# Minibinder mutations against O-acetyl-ADP-ribose deacetylase

The target is O-acetyl-ADP-ribose deacetylase (Regulator of RNase III) from Actinomycetota.

Target sequence: MEIEVVQADITSVEVDVVVTAANSPLIGGGGVDGAVHRVAGPELLKALRPLAPCPVGGAVITPAFRFPPPVRHVVHAVGPRYGVDEPAAELLAGAYRASLALADQVGAESIAFPSLSTGAFQYPRMQACDVSVRALRSATTTVRRCLLVALDLKTARFWERALAR

Starting binder sequence: MTEREMVEAILSQMLRMADEGTSEFAIFKYAWKAAYALGPNDEIAERMLMATFGEFQKVMRRRQ

In silico complex, binder last:
Amino acid sequence: MEIEVVQADITSVEVDVVVTAANSPLIGGGGVDGAVHRVAGPELLKALRPLAPCPVGGAVITPAFRFPPPVRHVVHAVGPRYGVDEPAAELLAGAYRASLALADQVGAESIAFPSLSTGAFQYPRMQACDVSVRALRSATTTVRRCLLVALDLKTARFWERALAR
Amino acid sequence: MTEREMVEAILSQMLRMADEGTSEFAIFKYAWKAAYALGPNDEIAERMLMATFGEFQKVMRRRQ
């Protein structure tokens, strides 16, 4: 699997599967998850109803609804709240691995990840980027292209540093 | 019951479940079920669920 860092809006990238930074109740919110819900439209929350809640360290998958092609699915990944959900690194790695497993089940060739847990969940960016790259590199997957989508330069640089190892 | 009264009832039960040591997973599953059982339609149930979760998170964060 080839891994590339981009600085972009995740709702505008052209991949088969977009991952959103979800909360355990799967009710949307601000940040990346708010943007994903806005693009997908109101059917997204309705589709989440029978799937909710999702355990921390897990993920669920839905159609992409109103996302433009090529996005066909959204993965709702729930990372740990730093200082609350333990063991944080294992749970964070689990959320990335669960997302790839769901992408495999739908035959996705490409996936885009935000930085899970580094927004409102306050996971330190450098450590989170290291965990994500380690989890993605160690995964057995049929996904061929993985985008790590950073909203800010600091996150992008921490991911580039992690990938350089 | 008013929407506010329904939200308060759901939140009160969630907090009692938390005090009893109930897992967050079970508490959130209860909240989803309760909001759609009490809400007169999906739109109100969704609004109730969001309000209930928001307040629950505020209270639980203060306990940390």

All structures here are generated by a model, and the effects on binding are predicted from them rather than measured.

## K29T

K29, on helix 2 of the binder, rests against target P53. Replacing it with threonine is predicted to be deleterious, so the starting design is kept. The variant cannot be placed reliably on the target, leaving its contacts unknown. One possibility is that the short, branched threonine cannot reach the proline ring as lysine's flexible chain does.

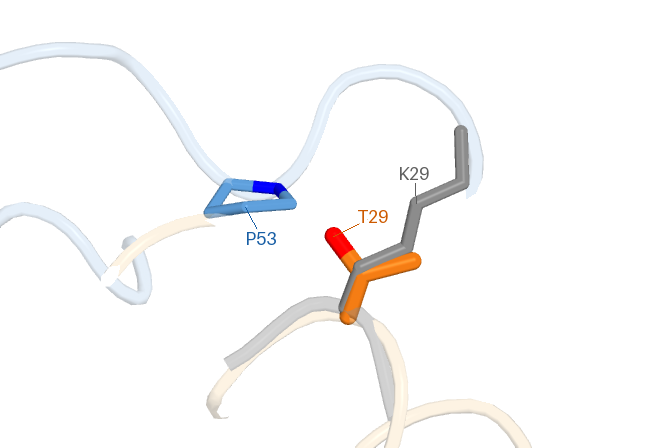
K29T laid onto the earlier design's pose, with the old side chain in gray, the new one in orange and target P53 in blue. These views use one predicted model apiece and draw its polar contacts as dashes; only those that persist from model to model count as bonds in the text.

## L49I

On binder helix 3, L49 touches target I27, and this variant swaps it for its isomer isoleucine. It is predicted to bind worse, and leucine stays. No dependable model of the complex emerges. Since size and hydrophobicity hardly change, shape may be responsible: isoleucine branches closer to the backbone and is somewhat less suited to a helix.

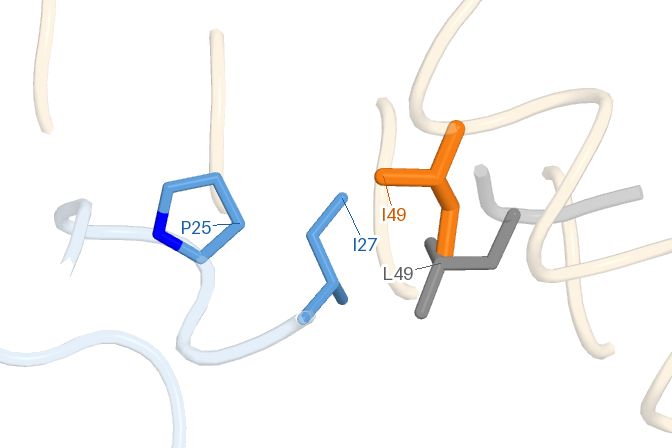
L49I beside target P25 and I27.

## M50F

Binder M50, on helix 3, only grazes target I27 and L45. With phenylalanine in its place, the variant is predicted to bind better and becomes the best design so far. F50 packs against both residues, although binder F53 loses its contact with target N23. The broad, rigid ring probably covers this hydrophobic patch more fully than the slender methionine.

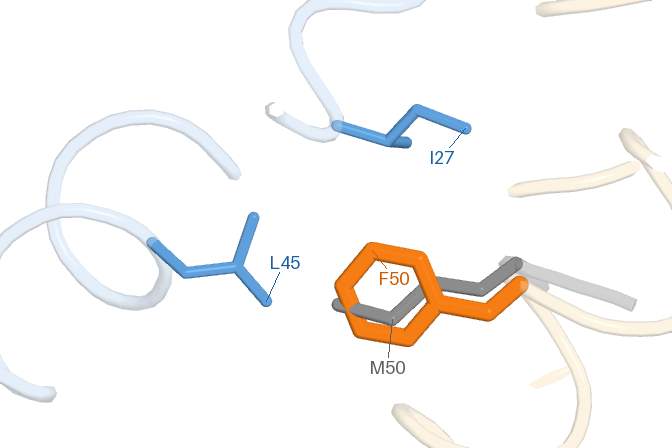
M50F with target I27 and L45.

## F56W

This mutation enlarges binder F56, a helix 3 residue with no consistent target contact, to tryptophan. The change is predicted to be strongly beneficial and is carried forward with M50F. W56 makes no lasting contact with the target either, so direct interactions do not explain the gain. The larger ring might improve packing within the binder.

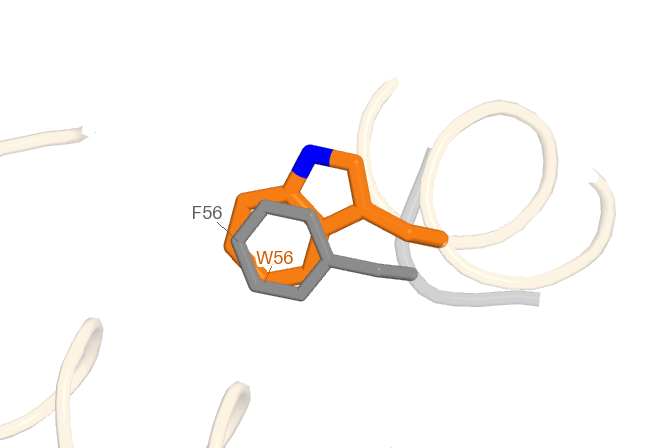
F56W, with no target residue near enough to be drawn.

## F53H

In the best design so far, F53 on helix 3 lies against target loop residues P25 and I27. The histidine variant is predicted to bind much worse and is dropped. H53 touches the same residues, so the difference likely lies in the quality of the contact. A smaller, polar ring buries less hydrophobic surface and costs more to remove from water.

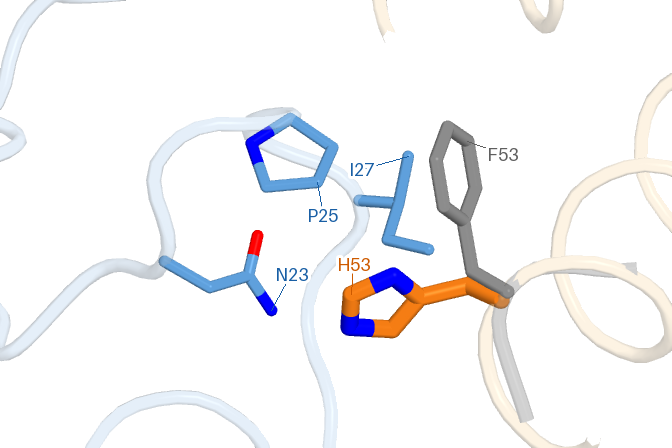
F53H near target N23, P25 and I27.

## W32F

Binder W32, on helix 2, hydrogen bonds to the backbone of target P25 and nestles among target I27, L45, R49 and A52. Mutation to phenylalanine is predicted to be highly deleterious, and tryptophan is retained. How the variant would sit on the target is uncertain. Phenylalanine is smaller and lacks the indole NH, so it probably sacrifices packing along with the hydrogen bond.

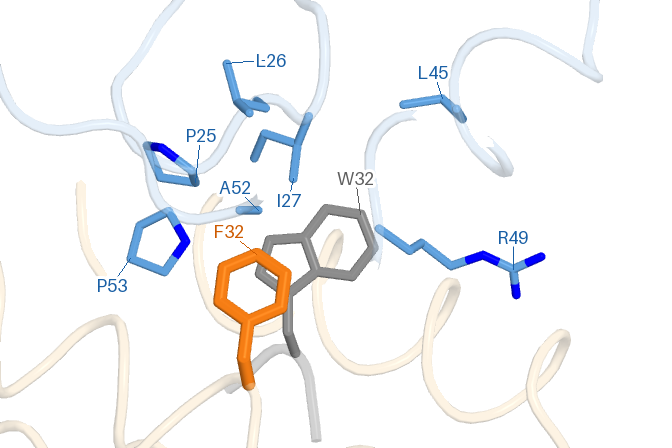
W32F among target P25, L26, I27, L45, R49, A52 and P53.

## F25Y

F25, on binder helix 2, contacts target P53 and P55, and tyrosine adds a hydroxyl to its ring. The mutation is predicted to be neutral and is not adopted. Y25 stays on P53 but no longer packs against P55, which suggests that the P55 contact contributes little or that its loss is offset.

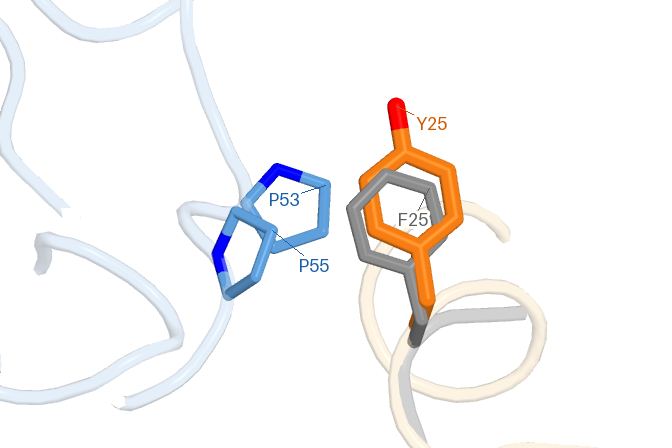
F25Y next to target P53 and P55.

## A31L

Binder A31, on helix 2, has no regular contact with the target and here becomes leucine. This variant is predicted to bind better, so A31L joins M50F and F56W in the best design so far. L31 does not engage the target consistently either, but binder F53 regains its contact with target N23. The added bulk may help hold the binder's helices in a favorable arrangement.

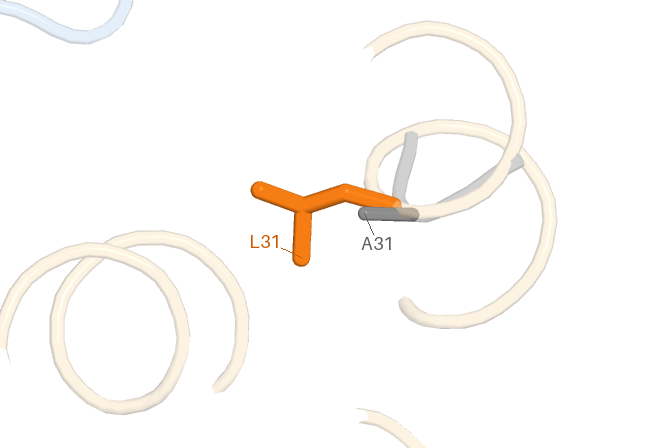
A31L, with no target residue close enough to appear.

## F28H

The ring of binder F28, on helix 2, spans target loop residues S24, P25 and P53. Histidine at this position is predicted to be deleterious and is not kept. H28 still meets P25 and P53 but loses S24. Its flat ring may preserve some packing on the prolines while being too small and polar to match phenylalanine.

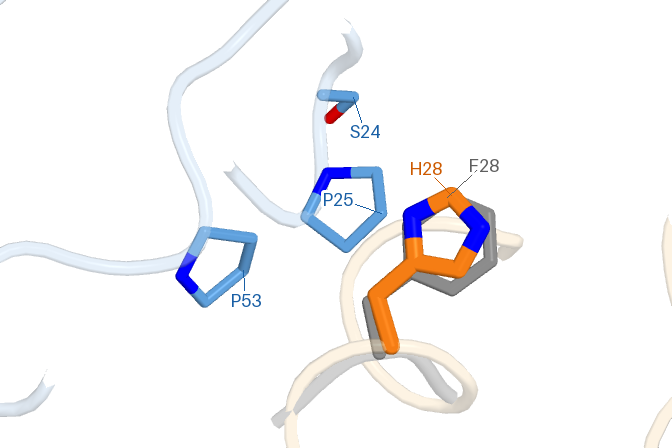
F28H with target S24, P25 and P53.

## F28L

Leucine offers a nonaromatic, hydrophobic replacement for binder F28, which covers target S24, P25 and P53. The variant is predicted to bind far worse than the best design so far, and F28 remains. L28 reaches only P53. Binder W32 gains packing against target P25, while binder E46 loses a salt bridge that it had with target K46. Hydrophobicity alone seems insufficient at a site where proline rings can lie against an aromatic face.

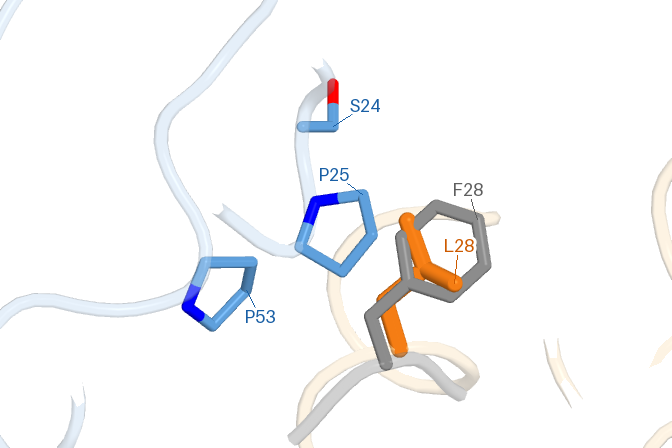
F28L alongside target S24, P25 and P53.

## K29W

Here binder K29, which leans on target P53, is changed to tryptophan. A strongly deleterious effect is predicted, so lysine is retained. The model gives no trustworthy bound arrangement, and contacts therefore cannot explain the result. Taken with K29T, it suggests a preference for a long, slim side chain, though both variants also remove a positive charge.

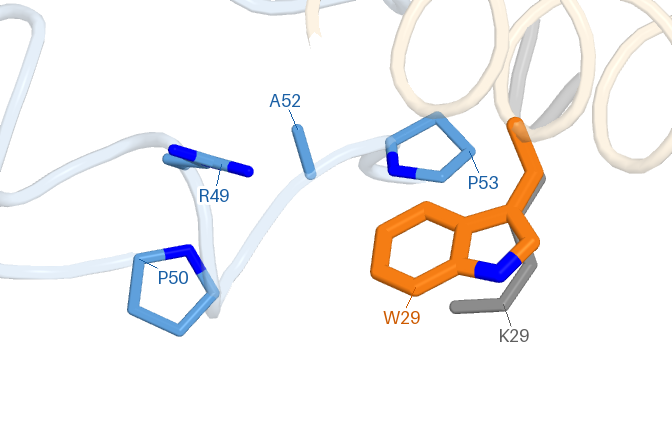
K29W laid onto the earlier design's pose, with target R49, P50, A52 and P53.

## F28Y

This variant puts tyrosine where binder F28 meets target S24, P25 and P53. It is predicted to bind about as well as the best design so far, which stays unchanged. Y28 preserves those contacts, presumably because it presents the same aromatic face and the site has room for its hydroxyl.

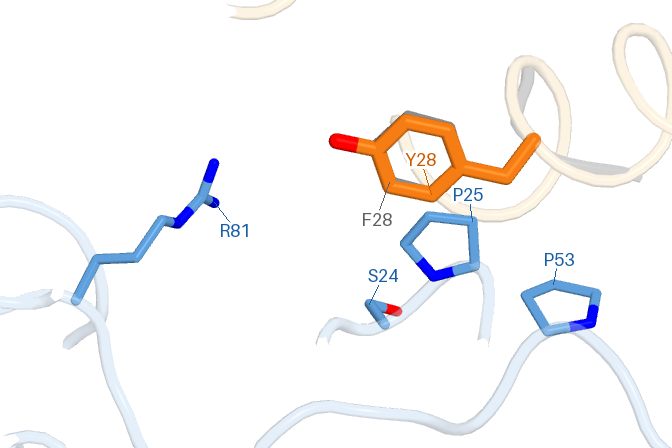
F28Y near target S24, P25, P53 and R81.

## F25Y with A31L present

Binder F25, still touching target P53 and P55, is again mutated to tyrosine, now in a design that includes A31L. The predicted effect is neutral, and phenylalanine stays. This time Y25 contacts both prolines. The two rings appear interchangeable here, whether or not tyrosine reaches P55.

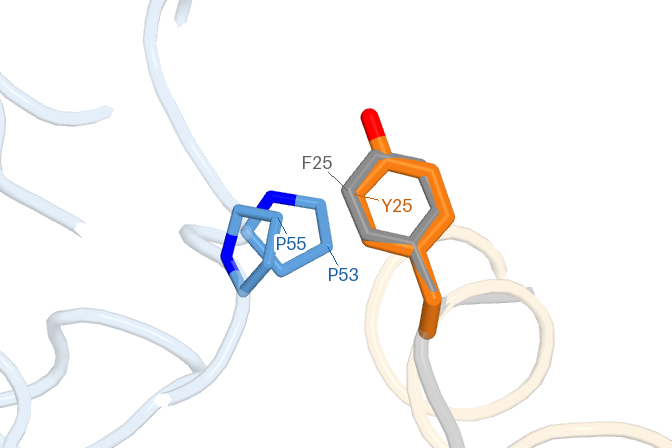
F25Y with target P53 and P55.

## F28W

Tryptophan brings a larger ring system to binder position 28, where phenylalanine lies over target S24, P25 and P53. Predicted binding is essentially unchanged, and the mutation is not carried forward. W28 holds the same contacts, and binder F25 picks up target C54. Phenylalanine apparently already covers the useful surface, so extra area is tolerated without benefit.

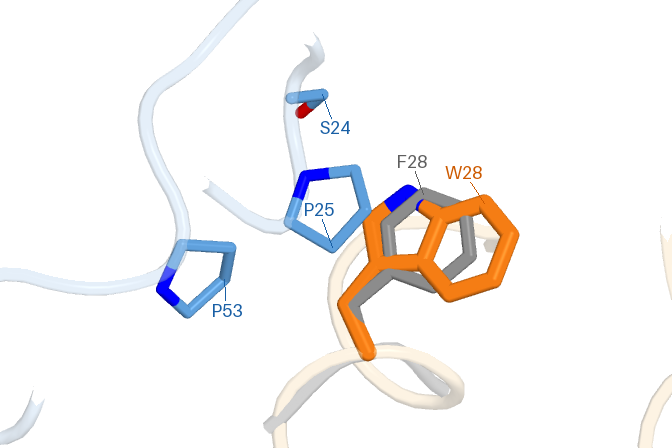
F28W beside target S24, P25 and P53.

## W32R

Arginine replaces binder W32, which donates a hydrogen bond to the target's P25 backbone and packs against its I27, L45, R49 and A52. The variant is predicted to bind much worse and is set aside. R32 keeps the hydrogen bond and the contacts with R49 and A52, but loses I27 and L45. The binder shifts, its E46 loses the salt bridge to target K46, and its F50 leaves target I27. Together with W32F, this suggests that the site needs both a donor and a broad hydrophobic surface.

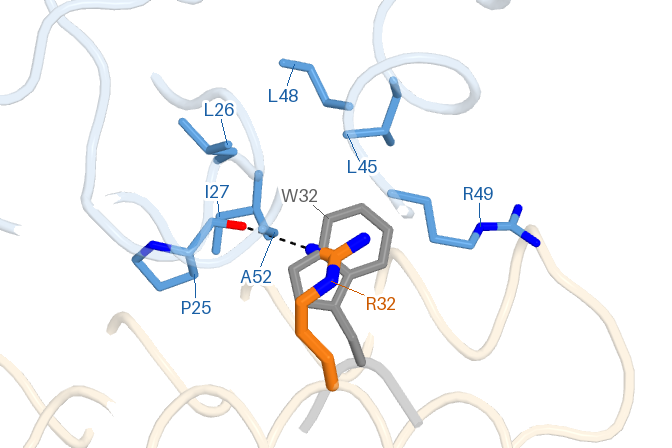
W32R among target P25, L26, I27, L45, L48, R49 and A52.

## F28K

Binder F28, in contact with target S24, P25 and P53, is exchanged for the flexible, positively charged lysine. The mutation is predicted to be severely deleterious, and F28 is kept. No reliable binding position is found, so the new contacts are unknown. As with leucine, the missing aromatic ring is a likely cause, perhaps compounded by placing a charge against the prolines.

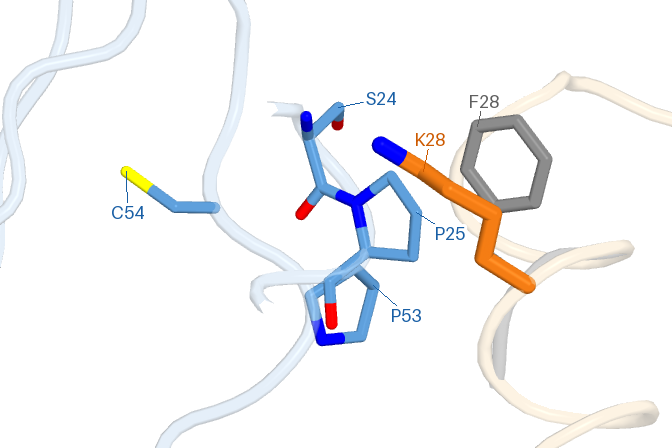
F28K laid onto the earlier design's pose, with target S24, P25, P53 and C54.

## The design with A31L, M50F and F56W

The best design overall carries A31L, M50F and F56W. It is predicted to bind far better than the starting design, and its interface is modelled with confidence.

Final binder sequence: MTEREMVEAILSQMLRMADEGTSEFAIFKYLWKAAYALGPNDEIAERMLFATFGEWQKVMRRRQ

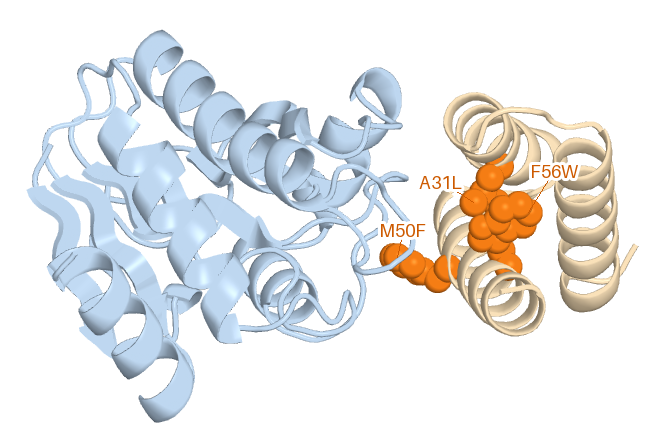
The whole final complex, with the target in pale blue, the binder in pale orange and the side chains changed by A31L, M50F and F56W as orange spheres.

## What this target wants from a binder

The predictions favor a largely aromatic face on binder helices 2 and 3, covering the target's loop prolines and its hydrophobic patch at I27 and L45. Binder position 32 does best with tryptophan, which combines broad packing with a hydrogen bond to the target backbone. Position 28 accepts phenylalanine, tyrosine or tryptophan, and position 25 accepts phenylalanine or tyrosine. Around target I27, the preferred binder residues are L49, F50 and F53.

Binder K29 is favored over threonine or tryptophan beside target P53. Binder L31 and W56 improve predicted binding without consistently touching the target, so positions outside the contact surface also deserve attention. The final model includes salt bridges from binder E24 to target R81 and from binder E46 to target K46, plus binder Y36 against target R49, but no variant tests these positions directly.

The predictions argue against histidine at binder positions 28 and 53, nonaromatic residues at 28, isoleucine at 49, and replacements for W32 that offer only its aromatic character or only its hydrogen bond and part of its packing.